Designing an antibody against the GGDEF domain of sll1895

The target is the GGDEF domain of the uncharacterized Synechocystis protein sll1895: SVLGLVLLGFRELQSLNDLLGHSVADEVLKIITERLSAHVRLEDLLCRWRGDTFILLIQSCRNLDEIEVFVRRLLAVLKRPFFIANNPLYLQGYAGIACYPNHGDNVEILLNRVGIALNEVKDIGSRQYCFYEE

The starting antibody Fv, with each chain numbered sequentially: VH: QVQLVQSGAEVKKPGASVKVSCKAFGYTNLKAPTHWVRQAPGQGLEWVGWITASEIEKNYAQKFQGRVTMTRDTSISTAYMELSRLRSDDTAVYYCARDNNYPELNNIWGQGTMVTVSS VL: DIQMTQSPSSVSASVGDRVTIACRASESDYDDLNWYQQRPGKAPQLLIYAASFLASGVPSRFSGSGSGTDFTLTINSLQPEDFATYYCQQDYGEIWTFGGGTKLEIK

Predicted structure:
């Protein structure tokens, strides 16, 4: 089996914070957390990470393909609008993925590599997710 | 070991309401959405909607808006679907389904509850 | 709303035959397409998820393929227990849409 470390970011969330204020941005983060929490298992972990990102630890997968399926489902769930005072808000999620043992054998290496993967997705702009690659 | 057990069959008259229960056993994901699907005799599967454990988010298929109410009681691991203003074409087997383990075998289904609407 | 068109609606086949069932989605928003088997009087059981992944315990004679809007389920070397109704289902952000079903009958 493999473990999947997923770092999840949202495009335009920093811009939203700048335009609408911290109170609205905090509300959005809270609603995102509620939706994400409905899609992780008891054995999986979900945490707010630095700033406007989330980190997930996914266990009990047979291979990287199953982790990829999970990430695609999660990103699809995030496409549904978020409602702030009955007003729809559409966010664009993106994810970097690093897997034990494929992409590292300890937490420090995996955290570094998942960050690299997230930055790769962010820099390209046309993809929603990617695995860490050498 | 993981299963969903639904309440027993119901016979109702047109205009009445029915509330079907779905109790989860052996699940490790207590927060997963519970979906409801129905199947009229000799017909295909029709999605009714879903509800999260917190009840904060719900989605009902357009056909059922205004007639269906879904609720959860997490203290007894039970989901409910109530359908009001019943018509004869609501006669169907009603199934609950929910995820347990990602990503394989995510959609474990209950045994179904037959609801018969006749005068 | 996504529409799922499944064909054929029924097929007659013999044990040992190869059968292919098609499913077409009206929109190509995501590849999360599932296949279910339903035996008479029973709840549906997951067969294939994400277009091509076998669910746990499903025999290798079942396979799924496709992407975008066009998907197929293939059953190689039919067995007596395979005579059932098969449904495709798209799961887009937890909105479920089922195909009309394909009844597979023994010839």
């Amino acid at each position: 089996s493999v473990l999947g470390l997923v770092l999840l970011g949202f495009r335009e969330l920093q811009s939203l914070n700048d335009l609408l204020g911290h109170s609205v941005a905090d509300e959005v983060l809270k609603i995102i957390t509620e939706r994400l929490s409905a899609h992780v298992r008891l054995e999986d972990l979900l945490c707010r990470w630095r700033g406007d990102t989330f980190i997930l630890l996914i266990q009990s997968c047979r291979n990287l393909d199953e982790i990829e399926v999970f990430v695609r489902r999660l990103l699809a769930v995030l496409k549904r609008p978020f409602f702030i005072a009955n007003n729809p808000l559409y966010l664009q999620g993106y994810a970097g993925i690093a897997c034990y043992p494929n992409h590292g054998d300890n937490v420090e290496i995996l955290l570094n590599r998942v960050g690299i993967a997230l930055n790769e997705v962010k820099d390209i702009g046309s993809r929603q997710y990617c695995f860490y690659e050498e | 070991q993981v299963q969903l057990v639904q309440s027993g069959a119901e016979v109702k008259k047109p205009g009445a309401s029915v509330k079907v229960s779905c109790k989860a056993f052996g699940y490790t994901n207590l927060k997963a959405p519970t979906h409801w699907v129905r199947q009229a005799p000799g017909q295909g599967l029709e999605w009714v909607g879903w509800i999260t454990a917190s009840e904060i988010e719900k989605n009902y298929a357009q056909k059922f808006q205004g007639r269906v109410t879904m609720t959860r009681d997490t203290s007894i691991s039970t989901a409910y679907m109530e359908l009001s203003r019943l018509r004869s074409d609501d006669t169907a087997v009603y199934y609950c389904a929910r995820d347990n383990n990602y990503p394989e075998l995510n959609n474990i289904w209950g045994q179904g509850t037959m609801v018969t609407v006749s005068s | 709303d996504i529409q799922m068109t499944q064909s054929p609606s029924s097929v007659s086949a013999s044990v040992g035959d190869r059968v292919t069932i098609a499913c077409r989605a009206s929109e190509s928003d995501y590849d999360d397409l599932n296949w279910y088997q339903q035996r008479p009087g029973k709840a549906p059981q997951l067969l294939i998820y994400a277009a091509s992944f076998l669910a746990s315990g499903v025999p290798s004679r079942f396979s799924g393929s496709g992407s975008g809007t066009d998907f197929t389920l293939t059953i190689n070397s039919l067995q007596p227990e395979d005579f059932a109704t098969y449904y495709c289902q798209q799961d887009y952000g937890e909105i479920w849409t089922f195909g009309g079903g394909t009844k597979l009958e023994i010839k």

Every structure and outcome here comes from comparing computer predictions, and none is measured.

Would heavy K31M, Y102W and P103N with light E94L hurt how this antibody sticks to the target?

Result: Yes, it is predicted to hurt badly. Leucine cannot keep light Glu94's hydrogen bond to target His39 or its salt bridge to Arg80. That may contribute, but the variant has no reliable modelled placement to inspect. The starting design remains the running best.

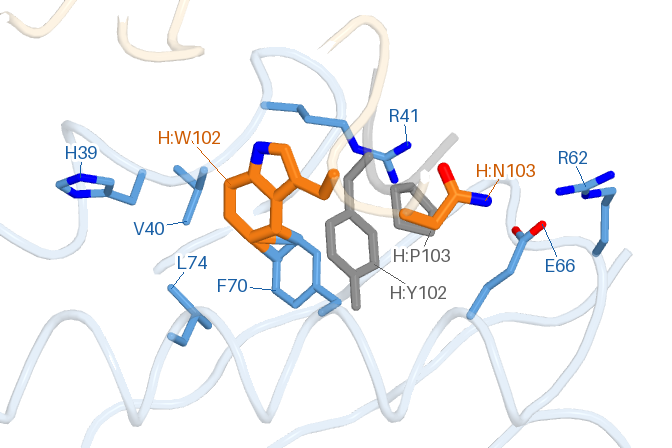
Heavy Y102W and P103N near target Arg41 and Phe70, with old side chains gray, new ones orange and target residues blue. The close-ups each come from a single predicted structure, whose polar contacts are dashed; the discussion ignores those that don't recur across predictions.

Good or bad for binding: heavy Y102D with light Y49R?

Result: Neither, by prediction. Heavy Asp102 trades tyrosine's packing for a salt bridge to target Arg41, while light Arg49 brings positive charge close to target Arg73. The effects may cancel, and neither mutation is kept.

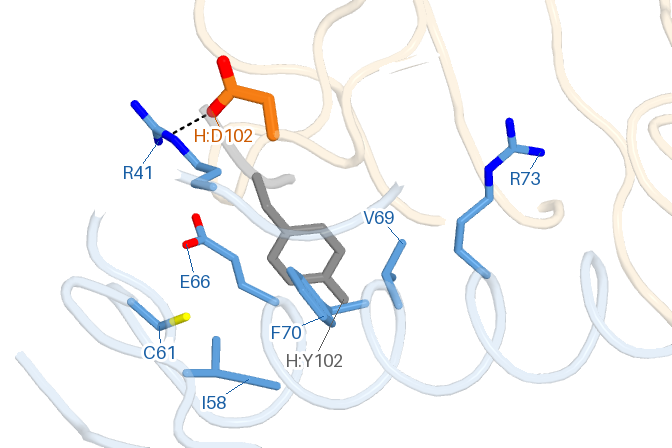
Heavy Y102D beside target Arg41, Cys61 and Phe70.

Would heavy N106W with light L54D disrupt binding?

Result: Probably, the prediction suggests, so both are dropped. Neither position has much contact before or after. Heavy Asn29 loses its hydrogen bond to the target Val40 backbone, but the cause is unclear.

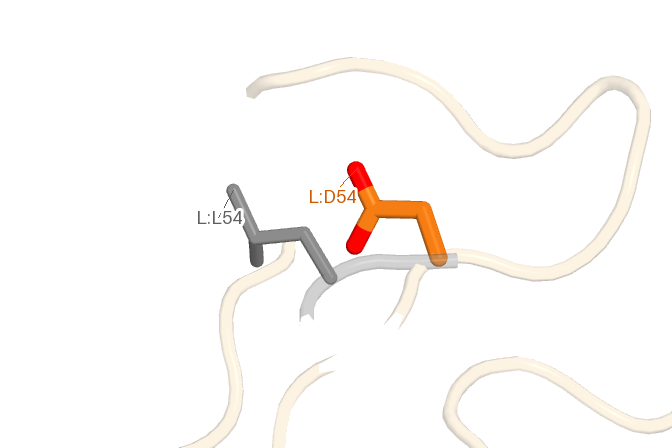
Light L54D, with no target residue near enough to show.

Would heavy P103L with light F53S weaken the antibody's hold?

Result: No, little effect is expected, and neither is kept. Heavy Leu103 nestles against target Arg41, Ile58, Cys61 and Phe70, where proline made only glancing contact. Light Ser53 gives up packing on target Asp65 and Val69, possibly offsetting that gain.

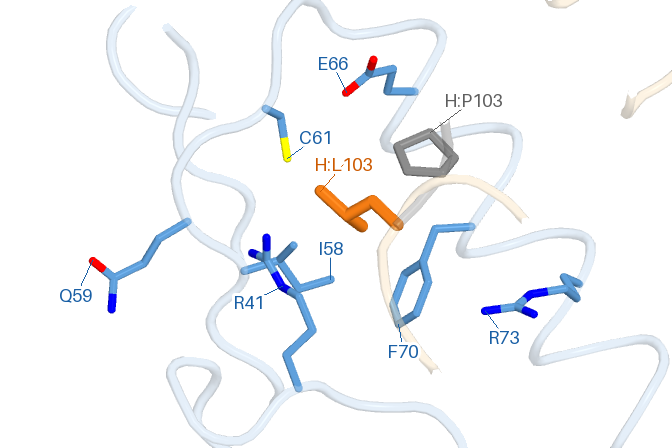
Heavy P103L among target Arg41, Ile58, Cys61 and Phe70.

Good or bad for binding: heavy W50Y with light Y30F?

Result: Neither, as modelled. Heavy Tyr50 still lies against target Arg80 and adds a hydrogen bond, but light Phe30 leaves target Ala76 as the antibody shifts. The running best stands.

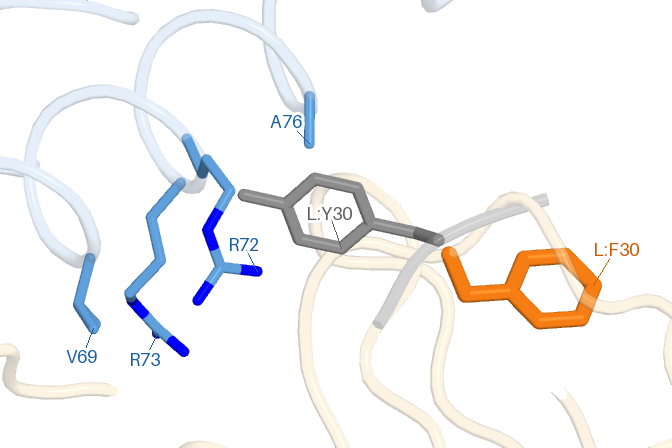
Light Y30F near target Arg72 and Ala76.

Would heavy T28I with light F53S disrupt binding?

Result: No, predicted binding looks undisturbed. Heavy position 28 only grazes target Leu42 either way. Losing the light Phe53 ring is again tolerated, perhaps because the antibody resettles. Neither mutation is kept.

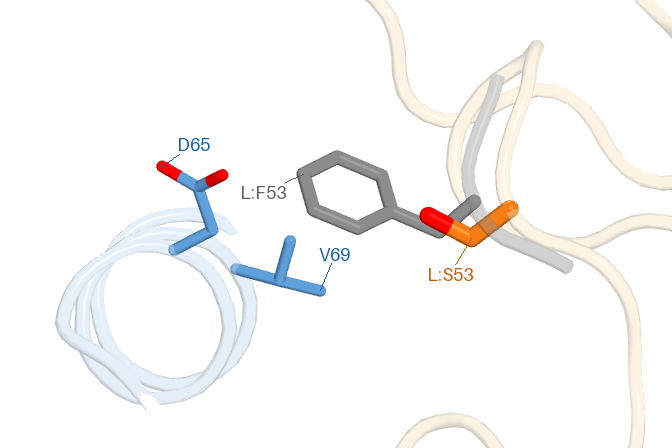
Light F53S beside target Asp65 and Val69.

Would heavy K31R, Y102N and N106L with light G93A hurt binding?

Result: No, the prediction shows no real effect. Heavy Asn102 keeps only target Arg41 among tyrosine's partners, and light Ala93 loses a backbone hydrogen bond to target Arg80. New packing by heavy Trp50 may compensate. The variant is set aside.

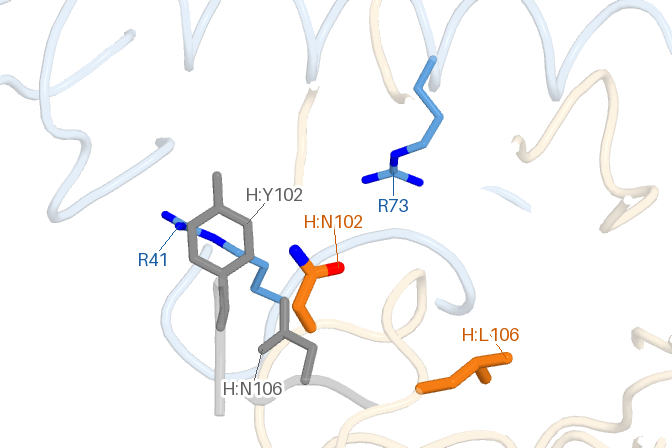
Heavy Y102N and N106L near target Arg41 and Arg73, with the old binder overlaid on the new pose.

Good or bad for binding: heavy T28R, K31W and I56R with light G93V?

Result: Neither, computationally, so none is kept. Heavy Arg28 and Arg56 gain salt bridges to target Glu43 and Glu34, respectively. However, heavy Arg28 also approaches target Arg41, and that repulsion may eat into the gain.

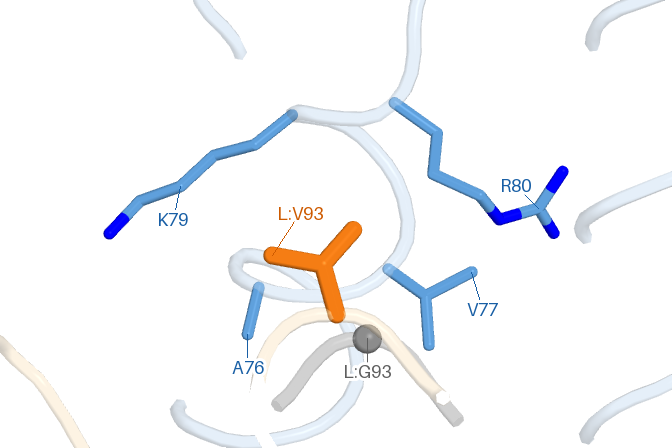
Light G93V beside target Lys79 and Arg80.

Would heavy T28Y and A32W disrupt binding?

Result: No, modelled binding is about the same. The large rings merely brush target Leu42 and Ala38, as their smaller predecessors do, so the bulk seems to buy nothing. The running best is unchanged.

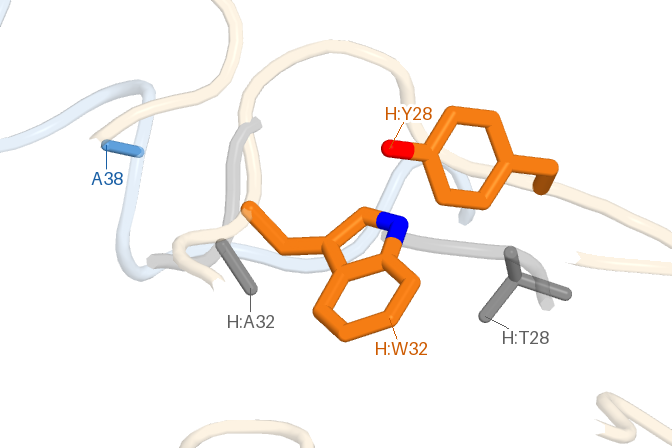
Heavy T28Y and A32W with target Ala38, the old binder overlaid on the new pose.

Would heavy Y102W with light G93K loosen the antibody's hold?

Result: No, little change is predicted. Heavy Trp102 reaches target Asp44 and Ile58, and light Lys93 rests on target Lys79, but both positions lose backbone hydrogen bonds. This apparently even trade is not kept.

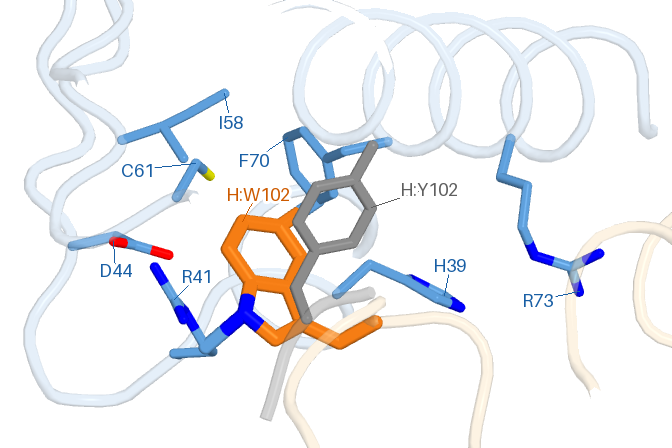
Heavy Y102W among target Arg41, Asp44, Ile58 and Phe70.

Good or bad for binding: heavy E57D, N100L and N101D with light Y49R?

Result: Bad, by prediction, and all are dropped. Heavy Glu57 bridges target Arg35 and Arg80, whereas the shorter aspartate reaches only Arg80. Light Arg49 again meets target Arg73, but it is tolerated in an earlier variant, so that repulsion alone is an unlikely explanation.

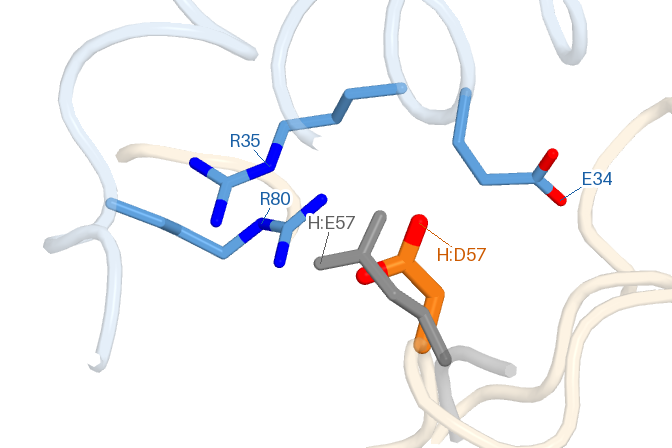
Heavy E57D near target Arg35 and Arg80.

Would light D32F and G93A disrupt binding?

Result: No, they are predicted to enhance it, and this becomes the running best. Light Phe32 lies against target Arg72 as well as Arg73, which aspartate already touches. Aromatic rings suit arginine's flat, charged end. Light Ala93 makes only faint contact, so the ring is a plausible cause, though it is not tested alone.

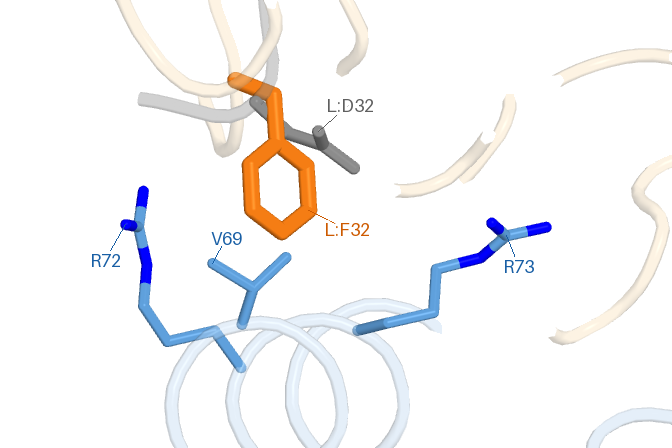
Light D32F beside target Arg72 and Arg73.

Would heavy P33Y, D99L and E104P with light Y30D hurt binding?

Result: No, they are expected to help, and all join the running best. Heavy Tyr33 keeps proline's contact with target His39, adds Ala38 and hydrogen bonds to Arg80. The backbone of light Asp30 bonds to target Arg72. Together, the gains seem to outweigh losing heavy Asp99's salt bridge to target Arg73.

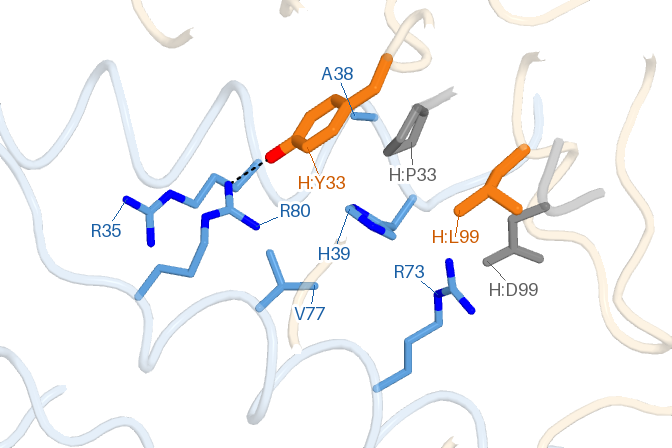
Heavy P33Y and D99L near target Ala38, His39, Arg73 and Arg80.

Good or bad for binding: light A55Q and E94D?

Result: Good, though the predicted gain is slight. Both are carried forward. Light Asp94 preserves glutamate's links to target His39 and Arg73 and adds a salt bridge to Arg80. Light position 55 has no stable contact either way, so the shorter acid is the likelier contributor.

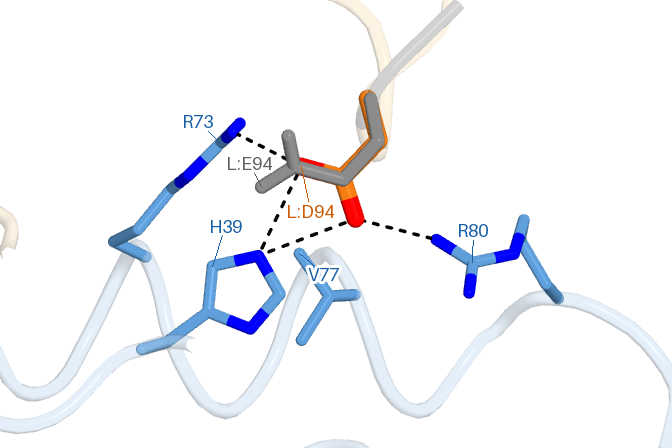
Light E94D among target His39, Arg73 and Arg80.

Would heavy K31R, Y102N and N107G with light W96A disrupt binding?

Result: Yes, computed binding suffers, and the variant is dropped. Heavy Arg31 gains a salt bridge to target Glu34, and heavy Asn102 bonds to the target His39 backbone, but heavy Pro103 loses its packing. The other mutated positions have no lasting target contact, so their effects could be indirect.

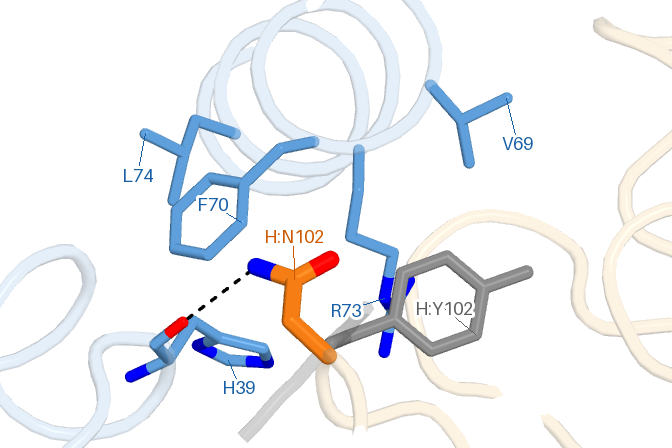
Heavy Y102N near target His39, Phe70 and Arg73.

Would heavy A32L and Y33N with light L54Y and A93L hurt binding?

Result: Yes, they are predicted to hurt slightly, so none is kept. The leucines and light Tyr54 add packing, but heavy Asn33 loses tyrosine's close fit on target Ala38 and His39 and its bond to Arg80. That loss may outweigh the additions.

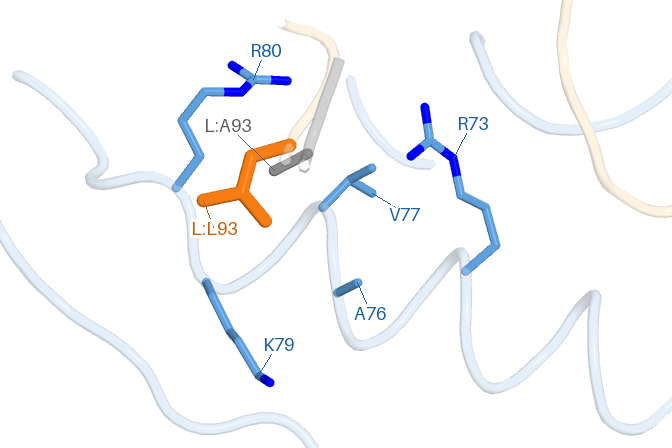
Light A93L beside target Ala76, Lys79 and Arg80.

Good or bad for binding: heavy E55G and P103E?

Result: Neither, as modelled. Heavy Glu103 gives up proline's packing on target Glu66 and Phe70, while heavy Asn101 finds the target backbone at Ala38 and His39, perhaps compensating. Heavy position 55 remains uninvolved, and the running best stands.

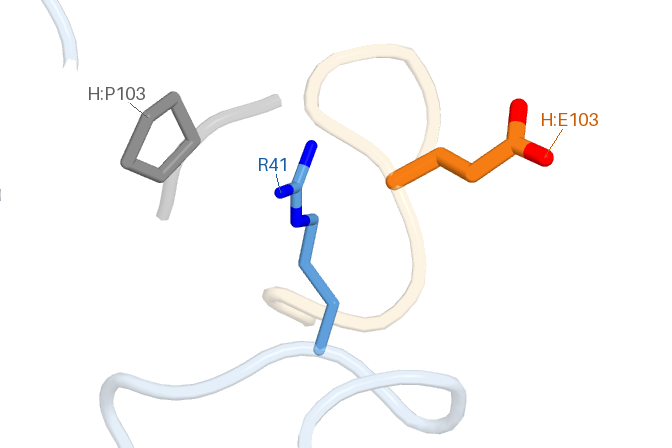
Heavy P103E near target Arg41, with the old binder overlaid on the new pose.

Would heavy K31R and Y102N on their own disrupt binding?

Result: No, predicted binding holds steady, and the pair is not kept. Heavy Arg31 adds a hydrogen bond to target Ser37, and heavy Asn102 exchanges target Arg73 for His39 and Phe70. The earlier loss with this pair therefore seems to involve heavy N107G, light W96A or both, perhaps through altered loop support.

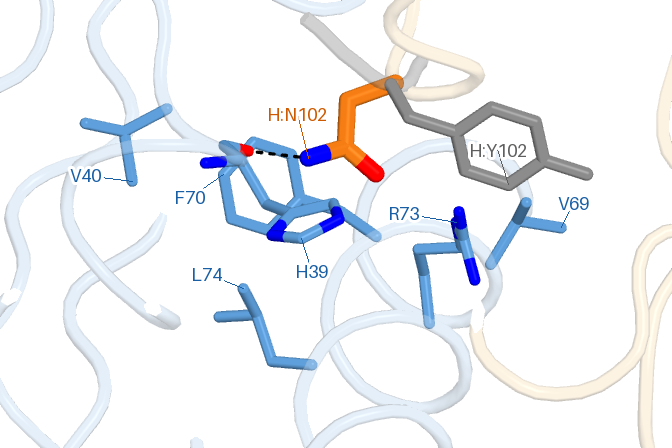
Heavy Y102N beside target His39, Val40 and Phe70.

Would heavy T28I with light F32S, F53N and D94G hurt binding?

Result: Yes, a large loss is predicted, and the variant is discarded. Removing the light chain rings strips packing from target Asp65, Glu66, Val69, Arg72 and Arg73. Light Gly94 also forfeits the bonds to target His39, Arg73 and Arg80. These losses arrive together, so their shares are unknown.

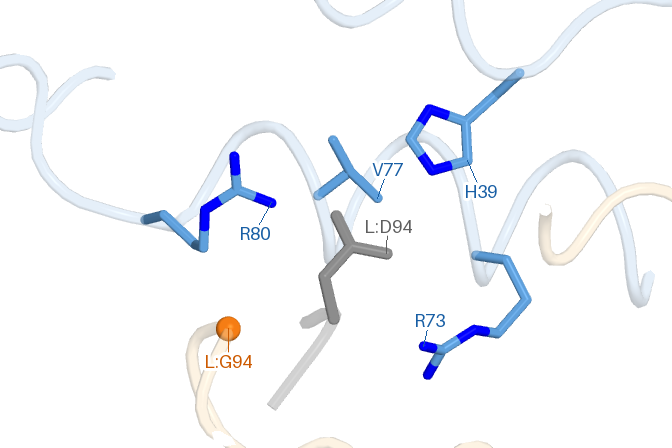
Light D94G near target His39, Arg73 and Arg80.

The overall best carries heavy P33Y, D99L and E104P with light Y30D, D32F, A55Q, G93A and E94D. It is predicted to bind far better than the start, with a confidently modelled interface.

Its sequence is: VH: QVQLVQSGAEVKKPGASVKVSCKAFGYTNLKAYTHWVRQAPGQGLEWVGWITASEIEKNYAQKFQGRVTMTRDTSISTAYMELSRLRSDDTAVYYCARLNNYPPLNNIWGQGTMVTVSS VL: DIQMTQSPSSVSASVGDRVTIACRASESDDDFLNWYQQRPGKAPQLLIYAASFLQSGVPSRFSGSGSGTDFTLTINSLQPEDFATYYCQQDYADIWTFGGGTKLEIK

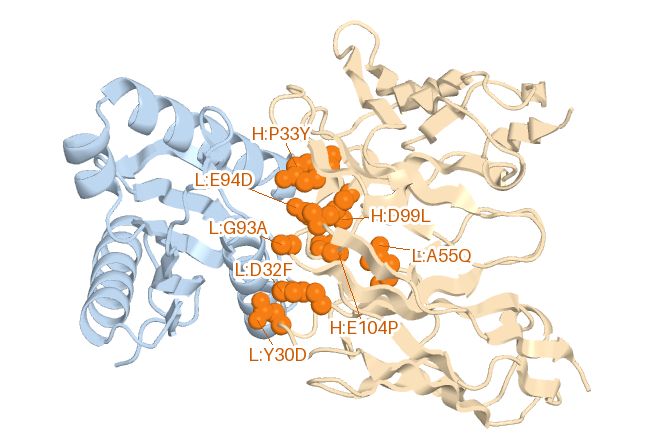
The final complex, with the target pale blue, the binder pale orange and the mutated side chains as orange spheres.

The predictions favor meeting this target's arginines with aromatic rings and well-placed acids. The rings are light Phe32 against target Arg72 and Arg73, and heavy Tyr33 across target Ala38 and His39, within bonding reach of Arg80. Acid length seems to depend on the site: aspartate at light 94 links target His39, Arg73 and Arg80, while glutamate at heavy 57 spans target Arg35 and Arg80. These preferences are all inferred from mutations made in groups.

Heavy positions 28, 31 and 102 appear to tolerate varied side chains, and extra bulk there brings no evident reward. The predictions argue against stripping the light 32 and 53 rings together with the light 94 acid. They also suggest caution about shrinking heavy Tyr33 or Glu57, and about cutting back light Trp96 and heavy Asn107 together, even though neither of those two steadily touches the target.